# Editing a minibinder against endoribonuclease YbeY

The target is endoribonuclease YbeY from Pseudomonadota.

Target sequence: MHIPGCSQTPFGPENRGSLRSRRGRKTKVVNNAIEVQLGHDDKFVPDGPRITAWVDSALKSVQKRAVAITVRVVTRDEMQNLNVRFRGQNSATNVLSFPSDNLGSQRRGVSGDIAVCSVVVQTEAQEQNKAADAHWAHMIIHGVLHLCGYDHTTDAAATDMESIEVLILRQLGFPDPYNLH

Starting binder, the first template: MVIDSKIYEGWDHYFALLELRRIFKRARAEGEEVLVFLDKKKPGLNRHIRKLASQFPNVRVVER

The predicted pose of the binder on its target:
């Protein structure tokens, strides 16, 4: 499979449509290999250092390290466009992951992009009466595990990924998200 | 209402459970009973569905 691991990533310069555009985005690099792009001043969005810490925690838990990871917080319209372009689905979702090829030179290296739709994540947290930061952390960790090659194509694979998600969240001080009420 | 859980084939378990919870809550509010058919080949998902369904008096689960 190839869709997320190809040379076409959503956050490259050509995907922005302008050579001179500074995009206007503020990035805060806490780890040189992890970039967080916050598109607007939504006060309910976790800050860059916090997102970076969650990415780093997830990678360490599965004995991986970041080579080039971008996390971008996107609007509903932006997520819908990404989902159509890269998944062929005309809808917005909470998180999409786009693994990049590591060309085999770094045994434990992880590269790729994660798009997280703030409106969808916030709506889901409210529907569950769940702390917003807990749901954000889960979505980021879910996205990172997909970059690391975890999937849910079988029941066993889904259960394995779930166990790892719960472990990472517990280490960060968050409750088991599979205990739905 | 009848739900065949095989429609969640290939889904992340968490997201399938979120959708099912929304469906169960809506059915409860409307006074509608729900029957969920579990897939015997999906013990991991089934465990979660049984746990969720046990919180809803209007929901029954059956394996097939």
């Amino acid at each position: 499979m190839h869709i997320p691991g190809c040379s076409q990533t959503p956050f490259g310069p050509e995907n922005r449509g302008s050579l001179r555009s500074r995009r206007g985005r503020k990035t805060k690099v806490v780890n040189n290999a992890i970039e967080v792009q916050l598109g607007h001043d939504d006060k309910f969005v976790p800050d860059g250092p916090r997102i970076t810490a969650w990415v780093d925690s997830a990678l360490k838990s599965v004995q991986k390290r970041a080579v080039a990871i971008t996390v971008r917080v996107v609007t509903r319209d932006e997520m819908q466009n990404l989902n159509v372009r890269f998944r062929g689905q005309n809808s917005a979702t909470n998180v999409l992951s786009f693994p990049s090829d590591n060309l085999g030179s770094q045994r434990r290296g992880v590269s790729g992009d994660i798009a997280v739709c703030s409106v969808v994540v916030q709506t889901e947290a409210q529907e569950q009466n769940k702390a917003a930061d807990a749901h954000w952390a889960h979505m980021i960790i879910h996205g990172v595990l997909h970059l690391c090659g975890y999937d849910h194509t079988t029941d066993a694979a889904a259960t394995d990924m779930e166990s790892i998600e719960v472990l990472i969240l517990r280490q960060l001080g968050f409750p088991d998200p599979y205990n739905l009420h | 209402m009848v739900i065949d859980s095989k429609i969640y084939e290939g889904w992340d378990h968490y997201f399938a459970l979120l959708e099912l919870r929304r469906i169960f809550k809506r059915a409860r509010a409307e006074g509608e009973e729900v029957l969920v058919f579990l897939d015997k080949k999906k013990p991991g998902l089934n465990r979660h569905i049984r746990k969720l369904a046990s919180q809803f008096p209007n929901v029954r689960v059956v394996e097939r």

Every structure and outcome here is a computed prediction rather than a measurement.

## Round 1

The binder's Arg21 hydrogen-bonds to the target backbone at Glu127 and His181, Lys51 bonds to target Asn179, Lys41 grazes target Asp155, and Glu9 has no steady partner. Does the Glu9Asp, Arg21Tyr, Lys41Pro, Lys51Phe variant weaken or strengthen the association?

Prediction: Weakens it greatly, so the template stays. The variant cannot be placed reliably on the target. Lost hydrogen bonds may contribute, but no single edit can be blamed.

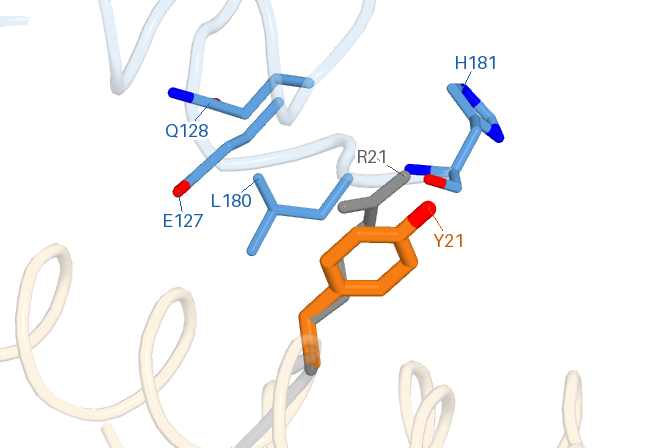
Arg21Tyr overlaid on the template's pose near target Glu127 and His181, with the old side chain gray, the new one orange and target residues blue. Here and below, any dashes link polar atoms that lie close in one sampled model; only those that persist from model to model count as bonds in the text.

## Round 2

The binder's Arg21 reaches from helix 2 to the backbone of target Glu127 and His181. Should Arg21Asn be avoided?

Prediction: Not necessarily; it is about neutral, and the template stays. Asn21 keeps the His181 bond and rests against target Leu180. Binder Lys25 now bonds to both backbone sites, which may compensate for the missing arginine.

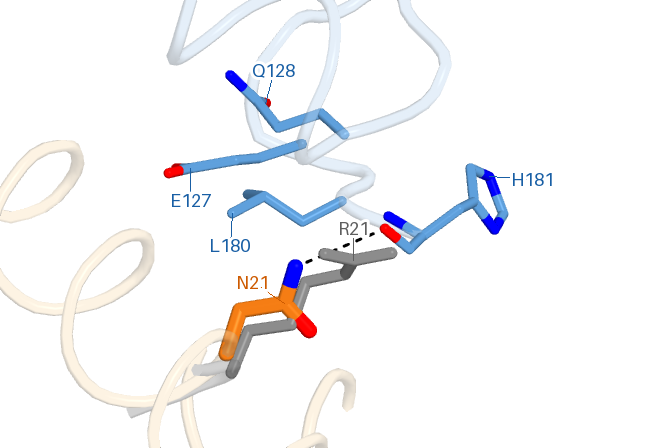
Arg21Asn beside target Glu127, Leu180 and His181.

## Round 3

Binder His13, in helix 2, hydrogen-bonds to target Asp155 and Glu162 and lies against target Ala158. Could His13Asn weaken the interaction?

Prediction: Unlikely; it should strengthen it, and this variant becomes the template. Asn13 keeps only the Glu162 bond, so the benefit may be indirect. Binder Asp12 gains a hydrogen bond to target His152 and no longer sits near the like charge of target Glu165. Binder Arg21 and Pro43 also gain contact with target Leu180 and Asp155, respectively.

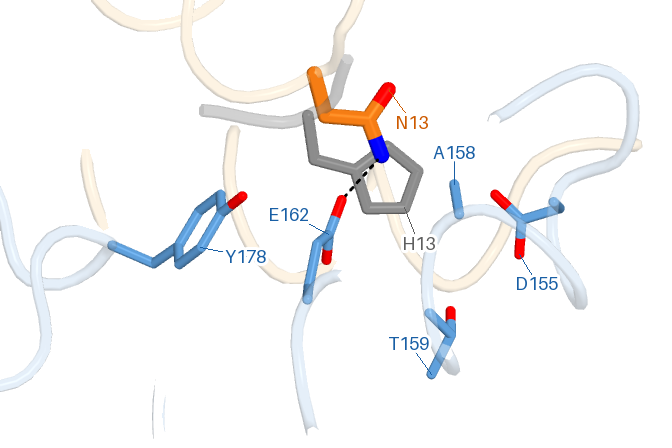
His13Asn beside target Asp155, Ala158 and Glu162.

## Round 4

The binder's loop residue Gly10 brushes target His152, Asn13 bonds to target Glu162, and the Gly44 backbone bonds to target Asp155. Do Gly10Asn, Asn13Arg and Gly44Ala together weaken or strengthen the association?

Prediction: They strengthen it, and all three enter the template. Arg13 forms salt bridges with target Asp155 and Glu162, hydrogen-bonds to target Thr159, and lies along target Ala158 and Tyr178. Asn10 and Ala44 keep the earlier contacts. A long, positive side chain plausibly suits this acidic patch, although its effect is not isolated.

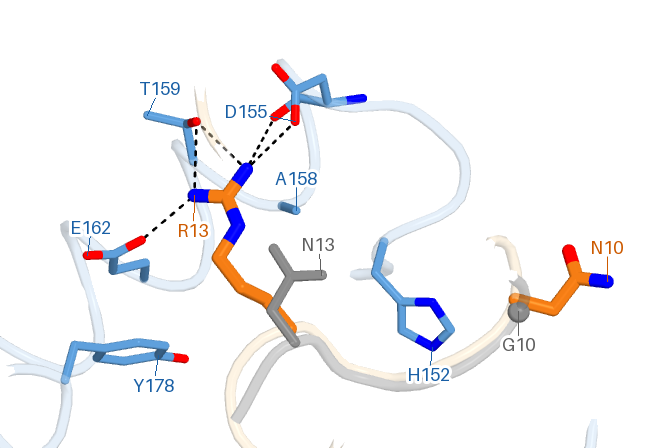
Asn13Arg and Gly10Asn with target His152, Asp155, Thr159 and Glu162.

## Round 5

On the binder, Glu9 grazes target His152, Arg21 lies against target His181 and bonds to its backbone, and Lys51 bonds to target Asn179. Should the combination of Glu9Trp, Arg21Lys and Lys51Tyr be avoided?

Prediction: Yes, binding is expected to drop, and the template stays. Trp9 finds no new partner, Tyr51 keeps the Asn179 bond, and Lys21 bonds to target Gln128 and His181. Binder Tyr14 loses its own Gln128 bond, but these contacts do not clearly explain the decline.

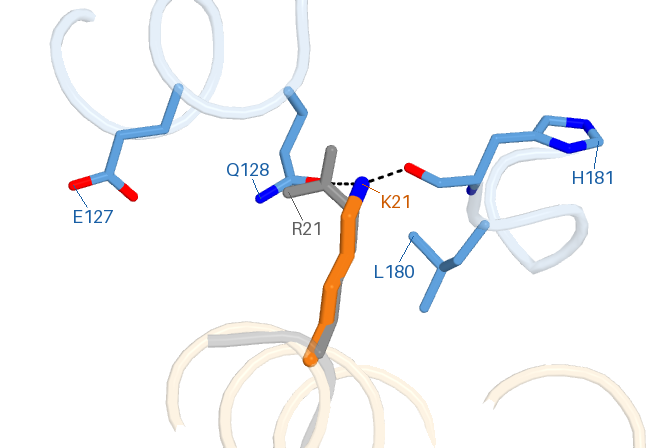
Arg21Lys beside target Gln128, Leu180 and His181.

## Round 6

Binder Leu52, in helix 3, only skims target Leu180. Could Leu52Phe weaken the interaction?

Prediction: Yes, it likely weakens it, so the template keeps leucine. Phe52 presses against target Leu180 and His181, while binder Arg22 loses its packing against target Glu127. The bulkier ring may shift the neighboring helix, so added contact need not mean a better fit.

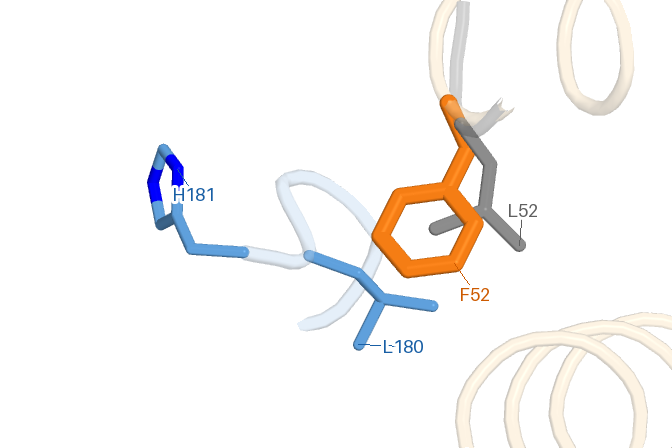
Leu52Phe beside target Leu180 and His181.

## Round 7

The binder's Asp12 hydrogen-bonds to target His142, His146 and His152, Asn10 brushes that last histidine, and Leu18 rests on target Gln128. Does the Asn10Pro, Asp12Ser, Leu18Gly variant weaken or strengthen the association?

Prediction: Weakens it sharply, and the template is unchanged. No dependable bound arrangement emerges. Glycine removes the leucine's packing surface and may destabilize helix 2, though the loop edits could also matter.

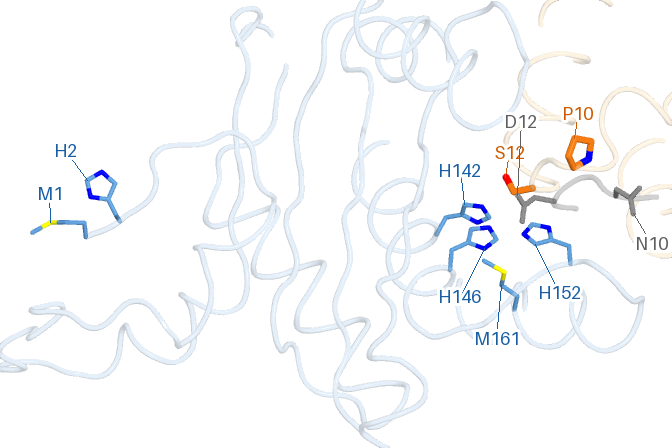
Asp12Ser and Asn10Pro near target His142, His146 and His152.

## Round 8

Binder Asp12 bonds to the target's histidine cluster, and Phe15 nestles against target Asn94, Met139 and His142. Binder Arg21 meets target His181, and Lys42 leans on target Asp155. Should the combination of Asp12Pro, Phe15Asn, Arg21Leu and Lys42Trp be avoided?

Prediction: No, it boosts modelled binding, and all four edits join the template. Pro12 sits against target Met1 and His152, and Asn15 hydrogen-bonds to target Asn94. Leu21 contacts target Leu180 and His181, while Trp42 covers target Thr153, Thr154 and Asp155. Binder Tyr14 and Leu17 also reach Leu180, though Tyr14 loses its bonds to target Gln128 and Lys130. Broader nonpolar packing may outweigh the lost hydrogen bonds, but the credit belongs to the set.

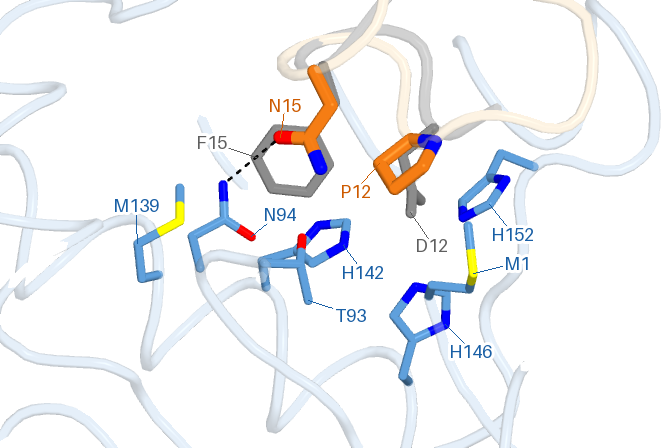
Asp12Pro and Phe15Asn with target Met1, Asn94, His142 and His152.

## Round 9

The binder's Pro12 contacts target Met1 and His152, Lys25 bonds to the backbone of target His181, and the Leu45 backbone bonds to target Asp155. Could Pro12Leu, Lys25Ile and Leu45Lys together weaken the interaction?

Prediction: Yes, they likely weaken it severely, and the template stays. The binder's placement becomes uncertain. Possible causes include a looser loop without proline, the loss of Lys25's hydrogen-bonding group, and a new charge near the start of helix 3.

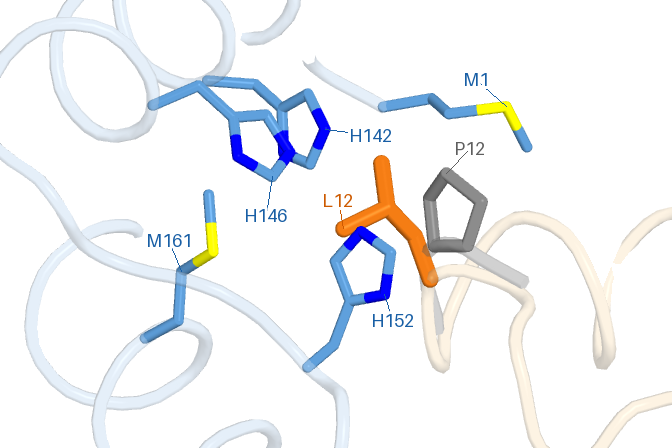
Pro12Leu overlaid on the template's pose near target Met1, His142 and His152.

## Round 10

Binder Arg22 forms a salt bridge with target Glu127, and Glu9 skims target His152. Binder Lys41 grazes target Asp155, to which the Leu45 backbone bonds. Does the Glu9Ile, Arg22His, Lys41Arg, Leu45Glu variant weaken or strengthen the association?

Prediction: Weakens it greatly, so none of these edits is kept. The modelled complex is too uncertain to show new contacts. The shorter, mostly neutral His22 probably loses the salt bridge, and Glu45 may repel target Asp155.

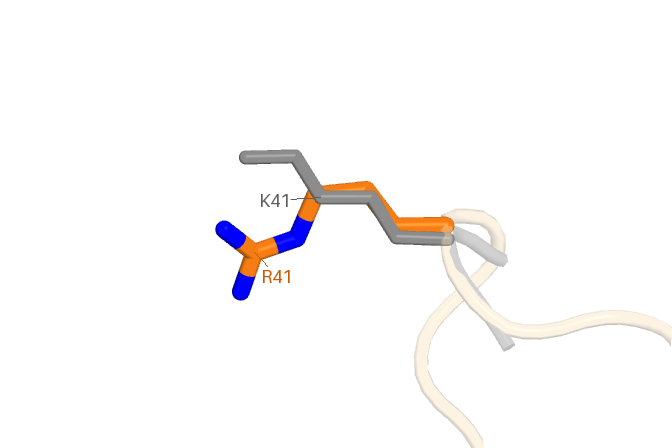
Lys41Arg overlaid on the template's pose, with no target residue near enough to draw.

## Round 11

Binder Tyr14, in helix 2, sits among target His135, His138, Pro177, Tyr178 and Leu180. Should Tyr14Asn be avoided?

Prediction: Yes, computed binding drops steeply, and the template keeps tyrosine. Asn14 reaches only target His138, and binder Arg13 and Trp42 lose some contact too. Because this edit comes alone, it strongly suggests that the pocket needs a large ring that a small amide cannot replace.

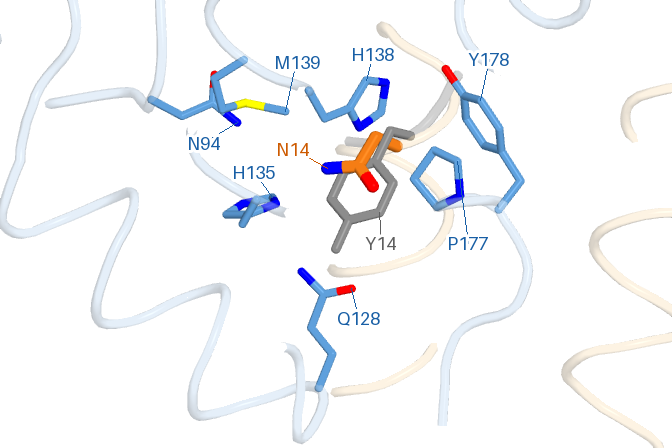
Tyr14Asn among target His135, His138, Pro177 and Tyr178.

## Round 12

On the binder, Glu9 brushes target His152, Asn15 bonds to target Asn94, Leu18 spans target Glu124, Gln128 and Leu180, and Pro43 rests on target Asp155. Could Glu9Lys, Asn15Asp, Leu18Val and Pro43Ser together weaken the interaction?

Prediction: Yes, they likely weaken it, and the template stands. Asp15 loses the Asn94 bond, Val18 no longer reaches Glu124, and Lys9 stays peripheral. The Ser43 backbone bonds to Asp155, and binder Tyr14 regains bonds to target Gln128 and Lys130, but these gains apparently fail to offset the losses.

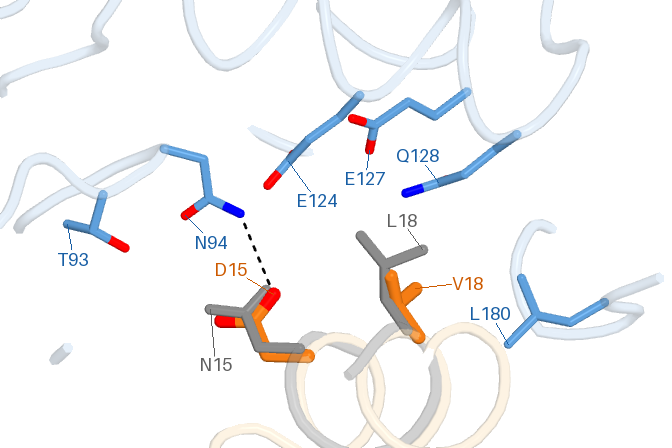
Leu18Val and Asn15Asp with target Asn94, Glu124, Gln128 and Leu180.

## Round 13

Binder Leu21 lies against Leu180 and His181 at the target's C-terminus. Does Leu21Met weaken or strengthen the association?

Prediction: Does neither, so the template keeps leucine. Met21 touches the same residues, although binder Leu52 loses contact with Leu180. This spot seems to accept either nonpolar side chain.

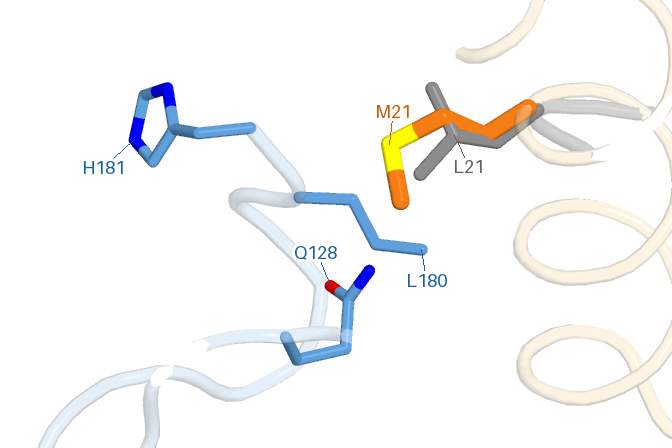
Leu21Met beside target Gln128, Leu180 and His181.

## Round 14

The binder's own Met1 has no steady target contact, while its Leu18 touches target Glu124, Gln128 and Leu180. Binder Pro43 rests on target Asp155, to which the Ala44 backbone bonds. Should the combination of Met1Ile, Leu18Ser, Pro43Gly and Ala44Ser be avoided?

Prediction: Yes, expected binding falls sharply, and the template stays. No trustworthy placement is found. Small, polar Ser18 may forfeit packing, and Gly43 may loosen the start of helix 3, but their effects cannot be separated.

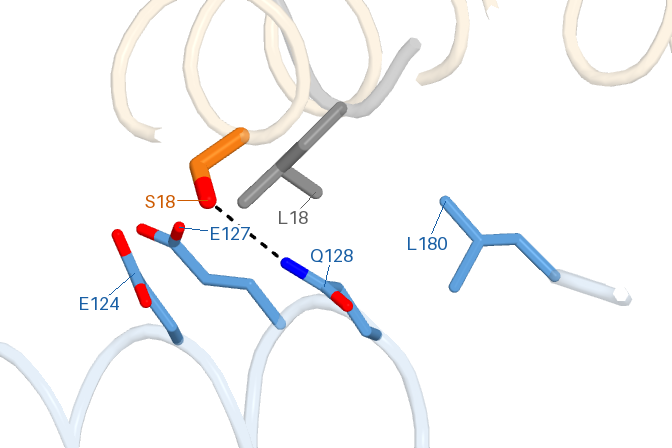
Leu18Ser near target Glu124, Gln128 and Leu180.

## Round 15

Binder Pro12 touches target Met1 and His152, and Arg13 bridges target Asp155 and Glu162. Binder Leu18 spans target Glu124, Gln128 and Leu180, and the Ala44 backbone bonds to target Asp155. Could Pro12Leu, Arg13Pro, Leu18Met and Ala44Val together weaken the interaction?

Prediction: Yes, they likely weaken it drastically, and the template is retained. The bound position is unresolved. Proline cannot make arginine's salt bridges, a plausible cause alongside the other edits.

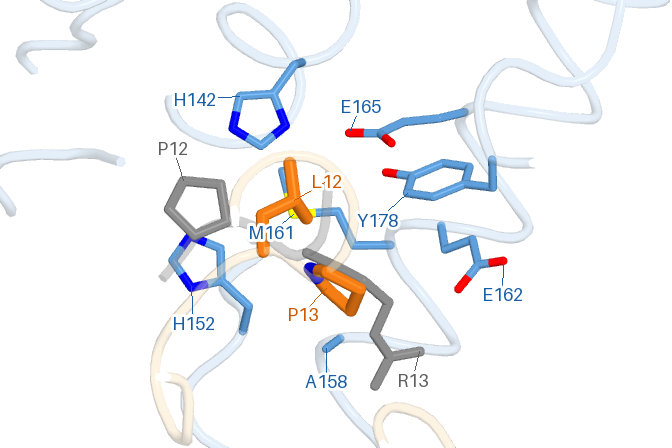
Arg13Pro and Pro12Leu overlaid on the template's pose near target His152, Ala158, Glu162 and Tyr178.

## What this target wants from a binder

The best design comes from round 8 and carries Gly10Asn, Asp12Pro, His13Arg, Phe15Asn, Arg21Leu, Lys42Trp and Gly44Ala. It has a confidently modelled interface and is predicted to bind far better than the start.

Final binder: MVIDSKIYENWPRYNALLELLRIFKRARAEGEEVLVFLDKKWPALNRHIRKLASQFPNVRVVER

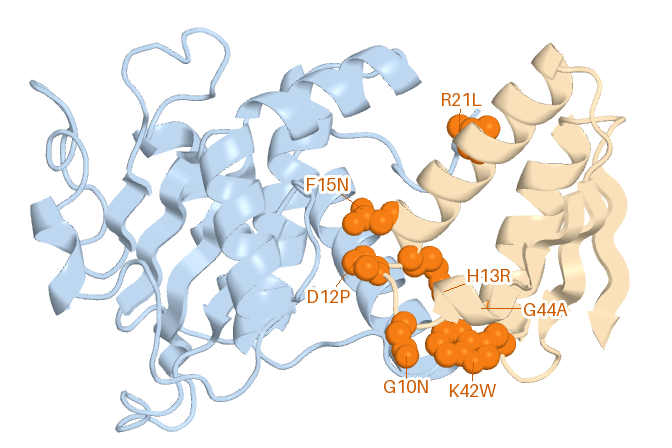
The final complex, with the target pale blue, the binder pale orange and side chains that differ from the start as orange spheres.

The predictions most clearly favor keeping a large aromatic side chain, tyrosine, at binder position 14, in the pocket around target His135, His138 and Tyr178. Evidence from combined edits favors arginine at 13 for target Asp155 and Glu162, arginine at 22 for target Glu127, and leucine at 18 for packing. Binder Pro12, Asn15, Leu21 and Trp42 are favored as a group, as is keeping Pro43, Ala44 and Leu45 where helix 3 offers its backbone to target Asp155. Position 21 is more tolerant, with both single edits there predicted to be about neutral.

The predictions argue against shrinking binder Tyr14 to asparagine or enlarging Leu52 to phenylalanine. Less certainly, because these edits never come alone, they disfavor small side chains at 18, charge at 45, leucine at 12 and proline at 13.